Side-chain chemistry at a minibinder interface with Omp10

A protein surface that mixes hydrocarbon with hydroxyl and amide groups poses a double problem: a binder must cover the nonpolar parts without leaving polar groups stripped of water and unpaired. The site considered here, on the outer membrane lipoprotein Omp10 of Rhizobiaceae, is of this kind. Its strands carry leucine and phenylalanine among serine and threonine, and its loops are mostly polar.

The target sequence, which may represent one domain of the protein, is: MKPLIFAALLAGAATLASCNSYDRAPVRPVAQAPQGVEGSWVDANGLVSTFSAGQFATRTTDTNTTMATGTYITQPGGLIEISLYSNISKSASKANCSLVTPRQLNCTSGSGAQFTLNRQG

The starting minibinder, of 69 residues, is: PPPPPPGGEEGFFKPTFGLSPEEMERLIRRLERDERRGRRLSDDEREALRLLRAARPYIRRYLRRYRRQ

All structures and outcomes described here are computational predictions, and none comes from an experiment. At the start, the binder's first helix lays F12, P15, T16 and F17 across the target's strands, while its third helix, which carries Y58, mainly meets the loops. Each design is made from the best design so far and compared with it, and edits always refer to binder residues.

The first design, G7E/T16I, is expected to leave affinity about the same. Binder G7 only grazes the target, and E7 finds no steady partner. I16 keeps the threonine's packing against target T58 and its backbone hydrogen bond to S86, and also reaches F56 and A68. Despite this added contact, the pair brings no net benefit and is not kept.

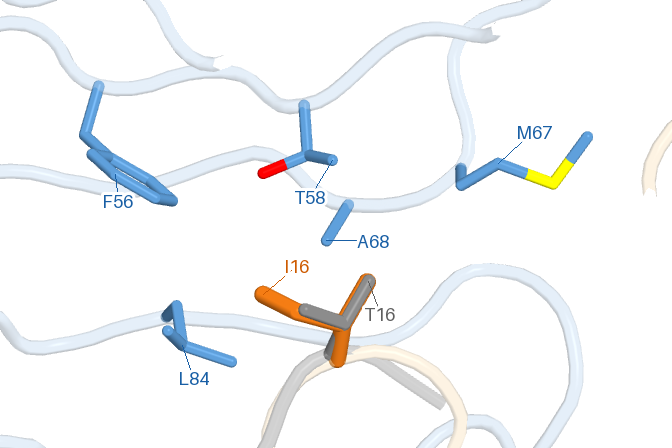
T16I beside target F56, T58 and A68, with the old side chain in gray, the new one in orange and target residues in blue. The close-ups each come from a single predicted structure, whose polar contacts are dashed; only those that persist from model to model count as bonds in the text.

L19F/R65K is expected to reduce affinity greatly. Originally, binder L19 brushes target I88 from a loop, and binder R65 hydrogen bonds to the backbone of target A44. The variant cannot be placed reliably, so neither the bulkier ring nor the loss of the guanidinium group can be singled out.

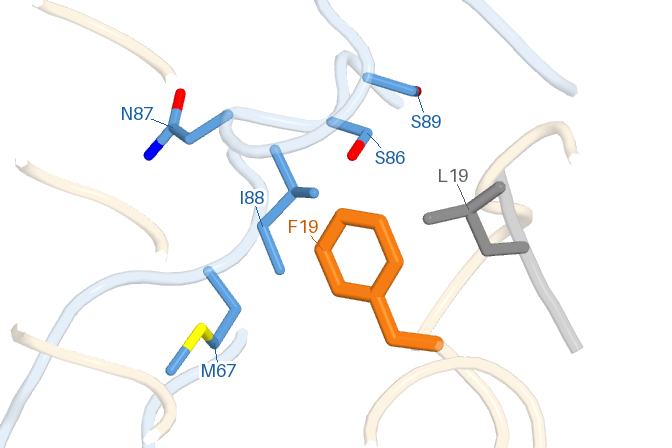
L19F, laid onto the earlier design's pose, near target M67, N87 and I88.

With Y58F alone, a reduction in affinity is expected. The ring still rests against target G46, L47, T60 and D62, but the hydrogen bonds to the backbone and side chains of T61 and D62 disappear. Since only a hydroxyl is removed, that group probably matters by satisfying this polar loop.

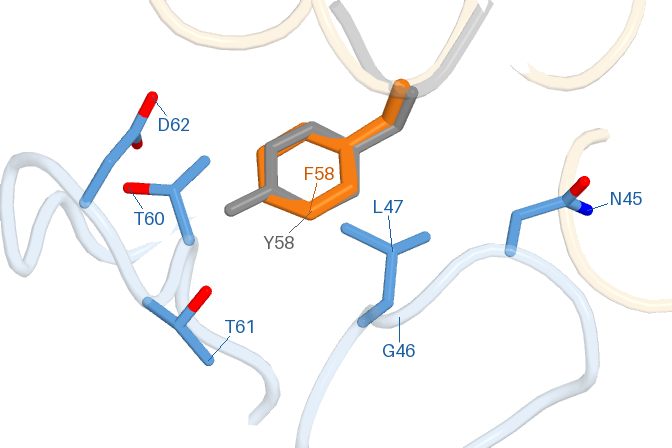
Y58F among target G46, L47, T60, T61 and D62.

The pair F17W/A55W is expected to reduce affinity sharply. Binder F17 lies against target L47, M67 and I88, with its backbone bonded to S86 and S89, and binder A55 also touches M67. Two indoles may overfill this shared space, although no dependable model of the complex emerges to show it.

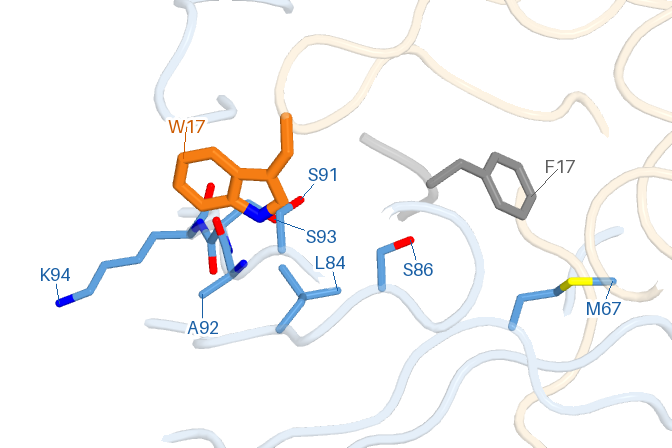
F17W, superimposed on the earlier design's pose, with target M67, L84, S86 and S93.

P4S/Y58S is likewise expected to reduce affinity greatly. Binder P4 only skims target T116, whereas Y58 supplies both packing and hydrogen bonds. The variant's position is uncertain, but a serine is probably too short to put its hydroxyl where tyrosine does. An effect of the lost proline cannot be excluded.

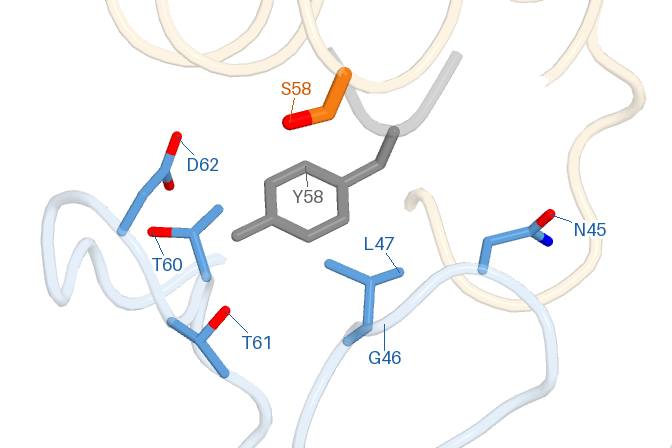
Y58S, laid onto the earlier design's pose, with target L47, T60, T61 and D62.

For G11A, expected affinity is essentially unchanged. The new methyl group turns a glancing approach to target A113, Q114 and F115 into packing. There is apparently room for it, but the starting sequence remains the best design so far.

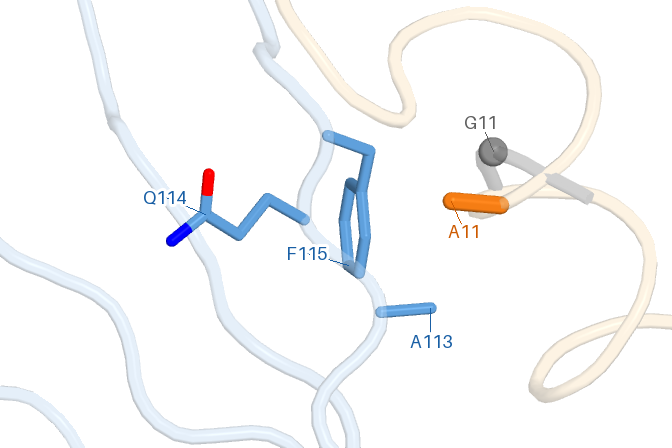
G11A facing target A113, Q114 and F115.

G11A/P15H is expected to enhance affinity, and both edits are carried forward. A11 meets target A113 and F115. H15 gives up the proline's contact with target S109, keeps the backbone bond to S93, adds a side-chain hydrogen bond to it, and lies against L84, K94, A95 and F115. Because G11A alone is neutral, the histidine appears responsible, either by itself or together with the alanine.

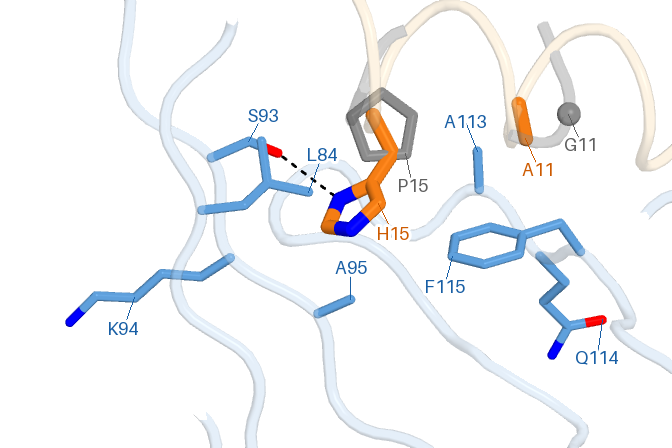
P15H and G11A with target L84, S93, A95, A113 and F115.

A large reduction in affinity is expected from F17L/A55R. Leucine replaces the ring that covers target L47, M67 and I88, while a long, charged arginine replaces the methyl group beside M67. Either could disturb this nonpolar patch, and no reliable bound arrangement is available to distinguish them.

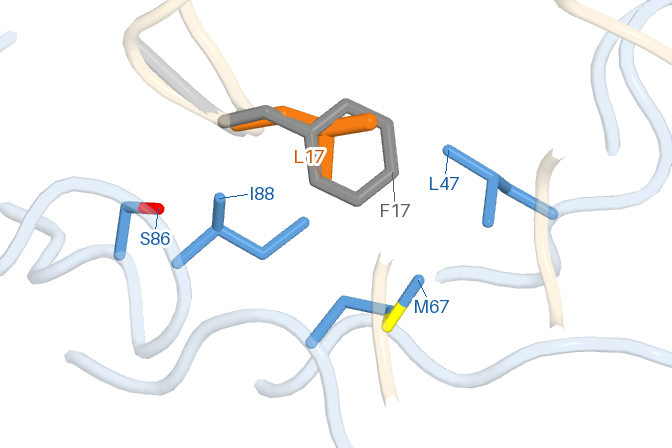
F17L with target L47, M67, S86 and I88.

F12Y/T16V is expected to reduce affinity. Y12 retains the contacts of F12 with target D43, L47, F115 and L117 and adds a hydrogen bond to S49. V16 stays against target T58 and regains a backbone bond to S86. These contacts do not explain the loss, though burying the tyrosine hydroxyl may cost more than its new bond repays.

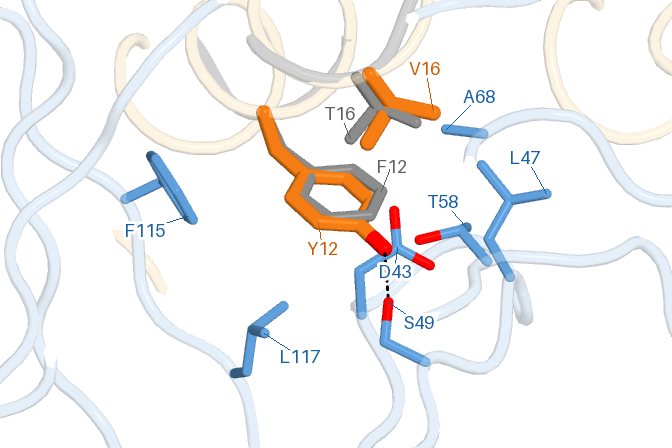
F12Y and T16V with target L47, S49, T58, F115 and L117.

G8S/H15T is expected to enhance affinity and becomes the best design so far. Where G8 hardly reaches the target, S8 sits against F115 and hydrogen bonds to the backbone of T116. T15 keeps the backbone bond to target S93 but packs over a smaller area, on S109 and F115. Binder E9 also gains a bond to the backbone of target A44, although it approaches the like-charged D43. The serine may secure this end of the helix, but its contribution is not isolated.

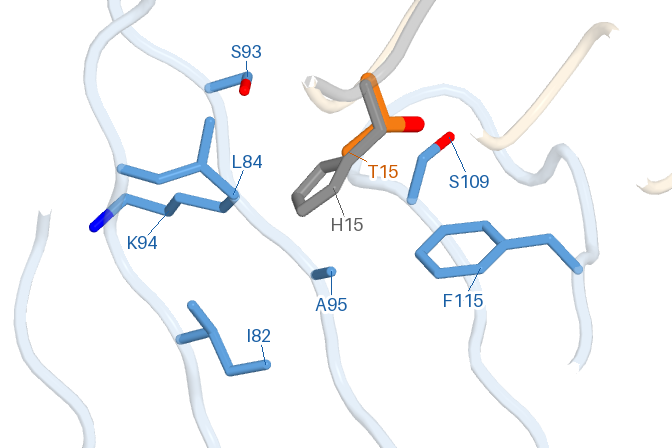
H15T with target L84, S93, S109 and F115.

F17D/G18P is expected to reduce affinity severely. D17 hydrogen bonds to target S86 and S89 and still touches I88, but abandons L47 and M67. P18, like the glycine, makes little contact, and binder S8 loses its bond to target T116. New polar bonds seem a poor exchange for nonpolar cover, although the proline may also strain the binder's loop.

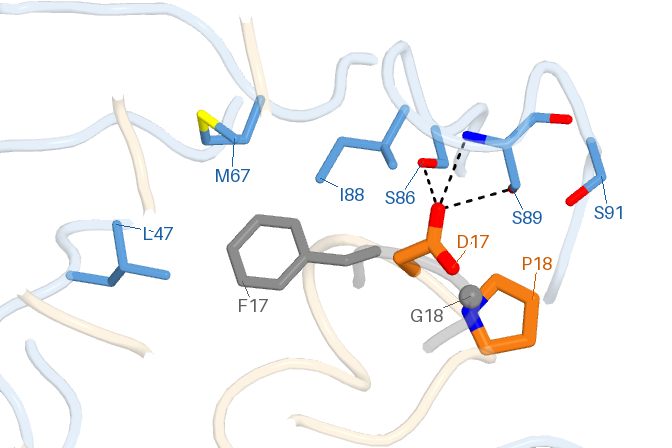
F17D and G18P near target L47, M67, S86, I88 and S89.

F17K by itself is expected to reduce affinity greatly. Lysine preserves the backbone bonds and the packing on target M67 and I88, but loses L47, and binder S8 and E9 lose their bonds to the target backbone. This single edit suggests that the patch favors a broad, uncharged ring over a flexible, charged chain.

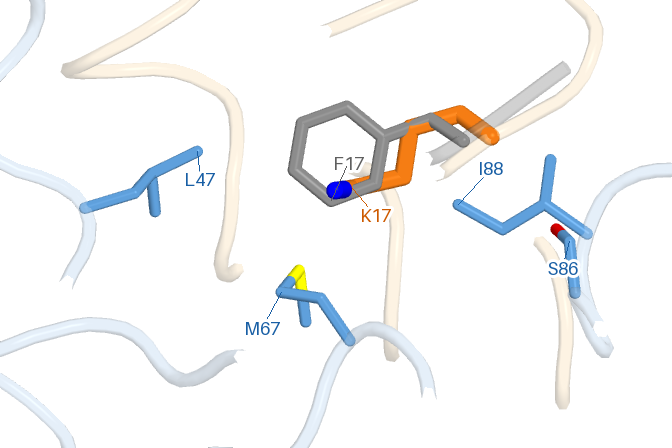
F17K beside target L47, M67, S86 and I88.

For L52F/R61A, the expectation is again a large reduction in affinity. F52 touches target I88 as the leucine does, while A61 nearly loses the arginine's contact with target N45. The bond from binder S8 to target T116 also disappears. Such modest changes do not fully account for the size of the effect.

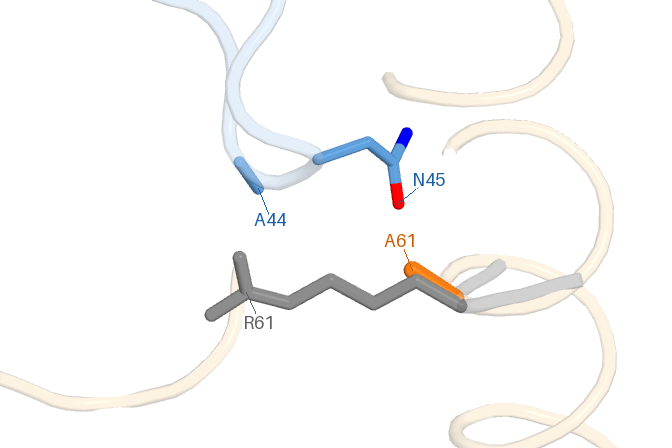
R61A next to target A44 and N45.

A11M/Y58Q is expected to reduce affinity steeply. M11 keeps contact with target A113 but not F115. Q58 lies against target N45, G46 and L47, giving up the tyrosine's packing and hydrogen bonds along T60, T61 and D62. This agrees with the other replacements of Y58, though the methionine may share responsibility.

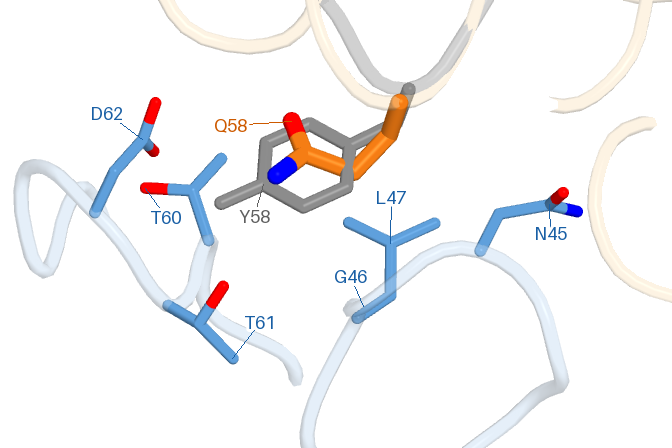
Y58Q with target N45, G46, L47, T60, T61 and D62.

Reduced affinity is expected for A11G/I59M. Binder position 59 has no steady target contact with either side chain, while G11 loosens the packing on target A113 and F115, and the hydrogen bond from binder S8 is lost. Alanine may help through packing or helix stability, but it was neutral when first added alone, and M59 could act within the binder.

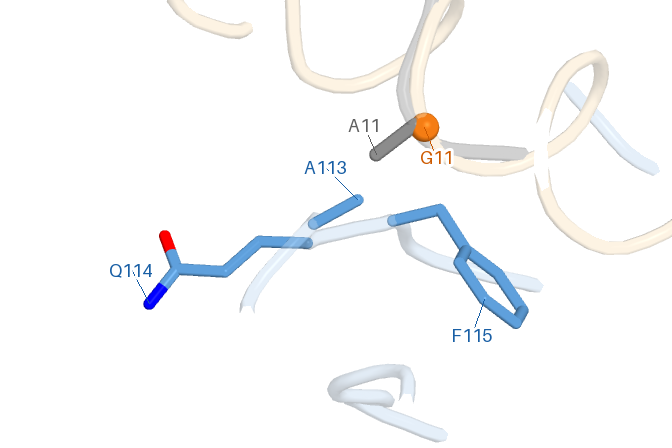
A11G opposite target A113, Q114 and F115.

R61K is expected to have little effect on affinity and is not adopted. Lysine rests against target N45 as arginine does, suggesting that either long, basic side chain serves here.

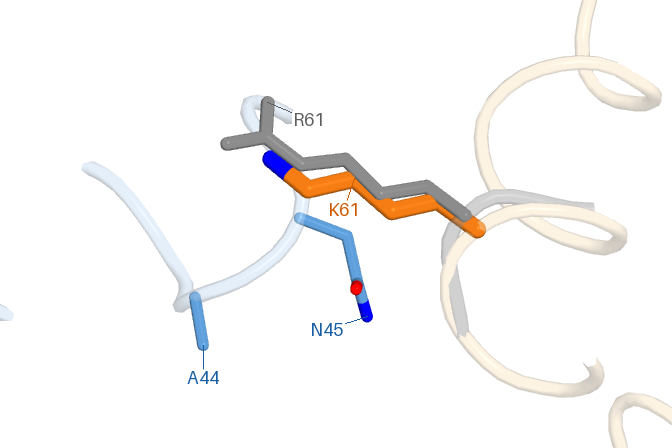
R61K next to target A44 and N45.

T15M/T16Q is expected to reduce affinity. M15 trades target S109 for L84 and A95, while Q16 adds contact with target F56 and a hydrogen bond to T58. Binder S8, however, loses its bond to target T116. The longer side chains may gain local contact at the expense of how the whole helix sits.

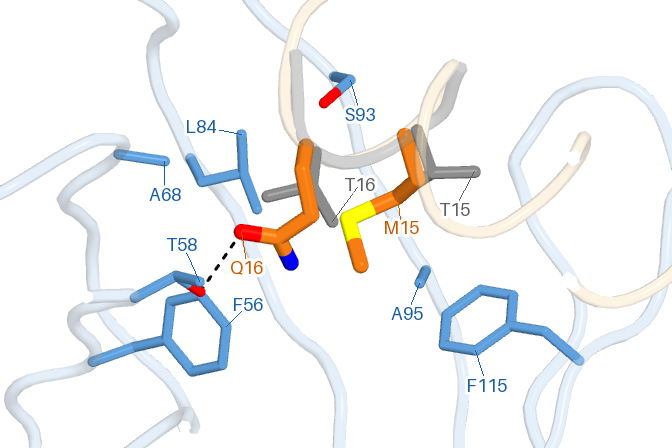
T15M and T16Q with target F56, T58, L84, A95 and F115.

S8G/T15F is also expected to reduce affinity. F15 spreads well beyond the threonine's reach, onto target F56, I82, L84, K94 and A95. Yet G8 lacks the serine's bond to target T116, and binder E9 loses its bond to target A44. The broader packing apparently fails to offset these losses, or is itself a poor fit.

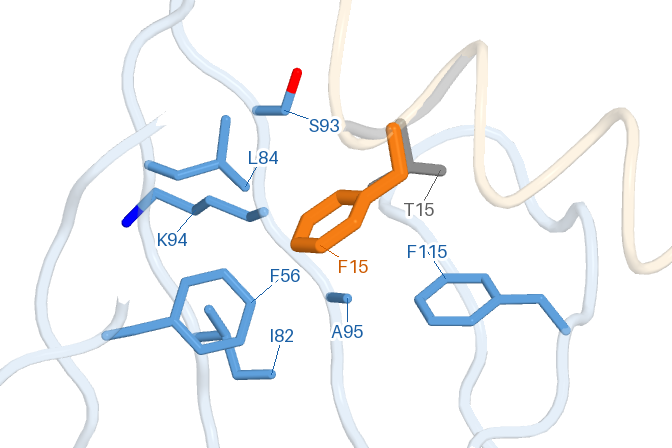
T15F among target F56, I82, L84, A95 and F115.

T16I alone is expected to enhance affinity and is kept. Isoleucine is branched like threonine but wholly nonpolar, and it extends the packing from target T58 to F56 and A68 while restoring the backbone bond to S86. Binder A55 also regains target M67, as binder T15 leaves target S109. Better filling of a nonpolar recess is a plausible cause. The same edit gave no benefit alongside G7E, so either that glutamate masked it or it depends on the edits adopted since.

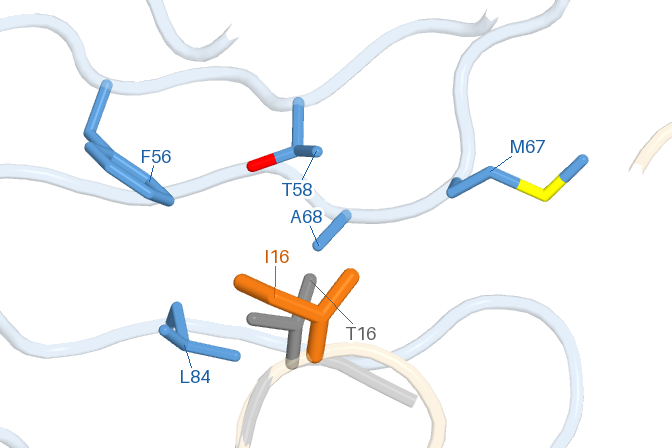
T16I with target F56, T58, M67, A68 and L84.

The best design overall thus carries G8S/G11A/P15T/T16I. Together these edits are expected to enhance affinity greatly over the start, and the interface is predicted with confidence.

Its sequence is: PPPPPPGSEEAFFKTIFGLSPEEMERLIRRLERDERRGRRLSDDEREALRLLRAARPYIRRYLRRYRRQ

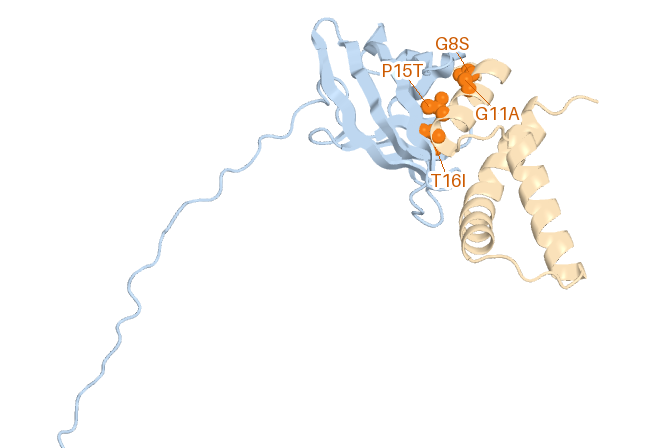
The whole final complex, with the target in pale blue, the binder in pale orange and the side chains that differ from the start as orange spheres.

Against this target, the predictions favor an interface carried by the binder's aromatic residues: F12 over target L47, F115 and L117, F17 over target L47, M67 and I88, and Y58 with its hydroxyl bonded to target T61 and D62. Single edits support F17 and Y58 directly, as they do a branched, nonpolar isoleucine at binder position 16. Around these, the predictions favor compact binder residues, on evidence mostly from paired edits: serine at 8 to bond to the target backbone, alanine at 11 and 55, and threonine at 15. Binder position 61 accepts arginine or lysine against target N45.

The predictions disfavor charge at binder position 17 and loss of the tyrosine hydroxyl at 58. Less certainly, they disfavor a hydroxyl on the ring at 12, bulk at 11 or 55, and a short side chain at 61. Additional contact alone is a poor guide, and the favored designs fill nonpolar space while preserving the hydrogen bonds around it.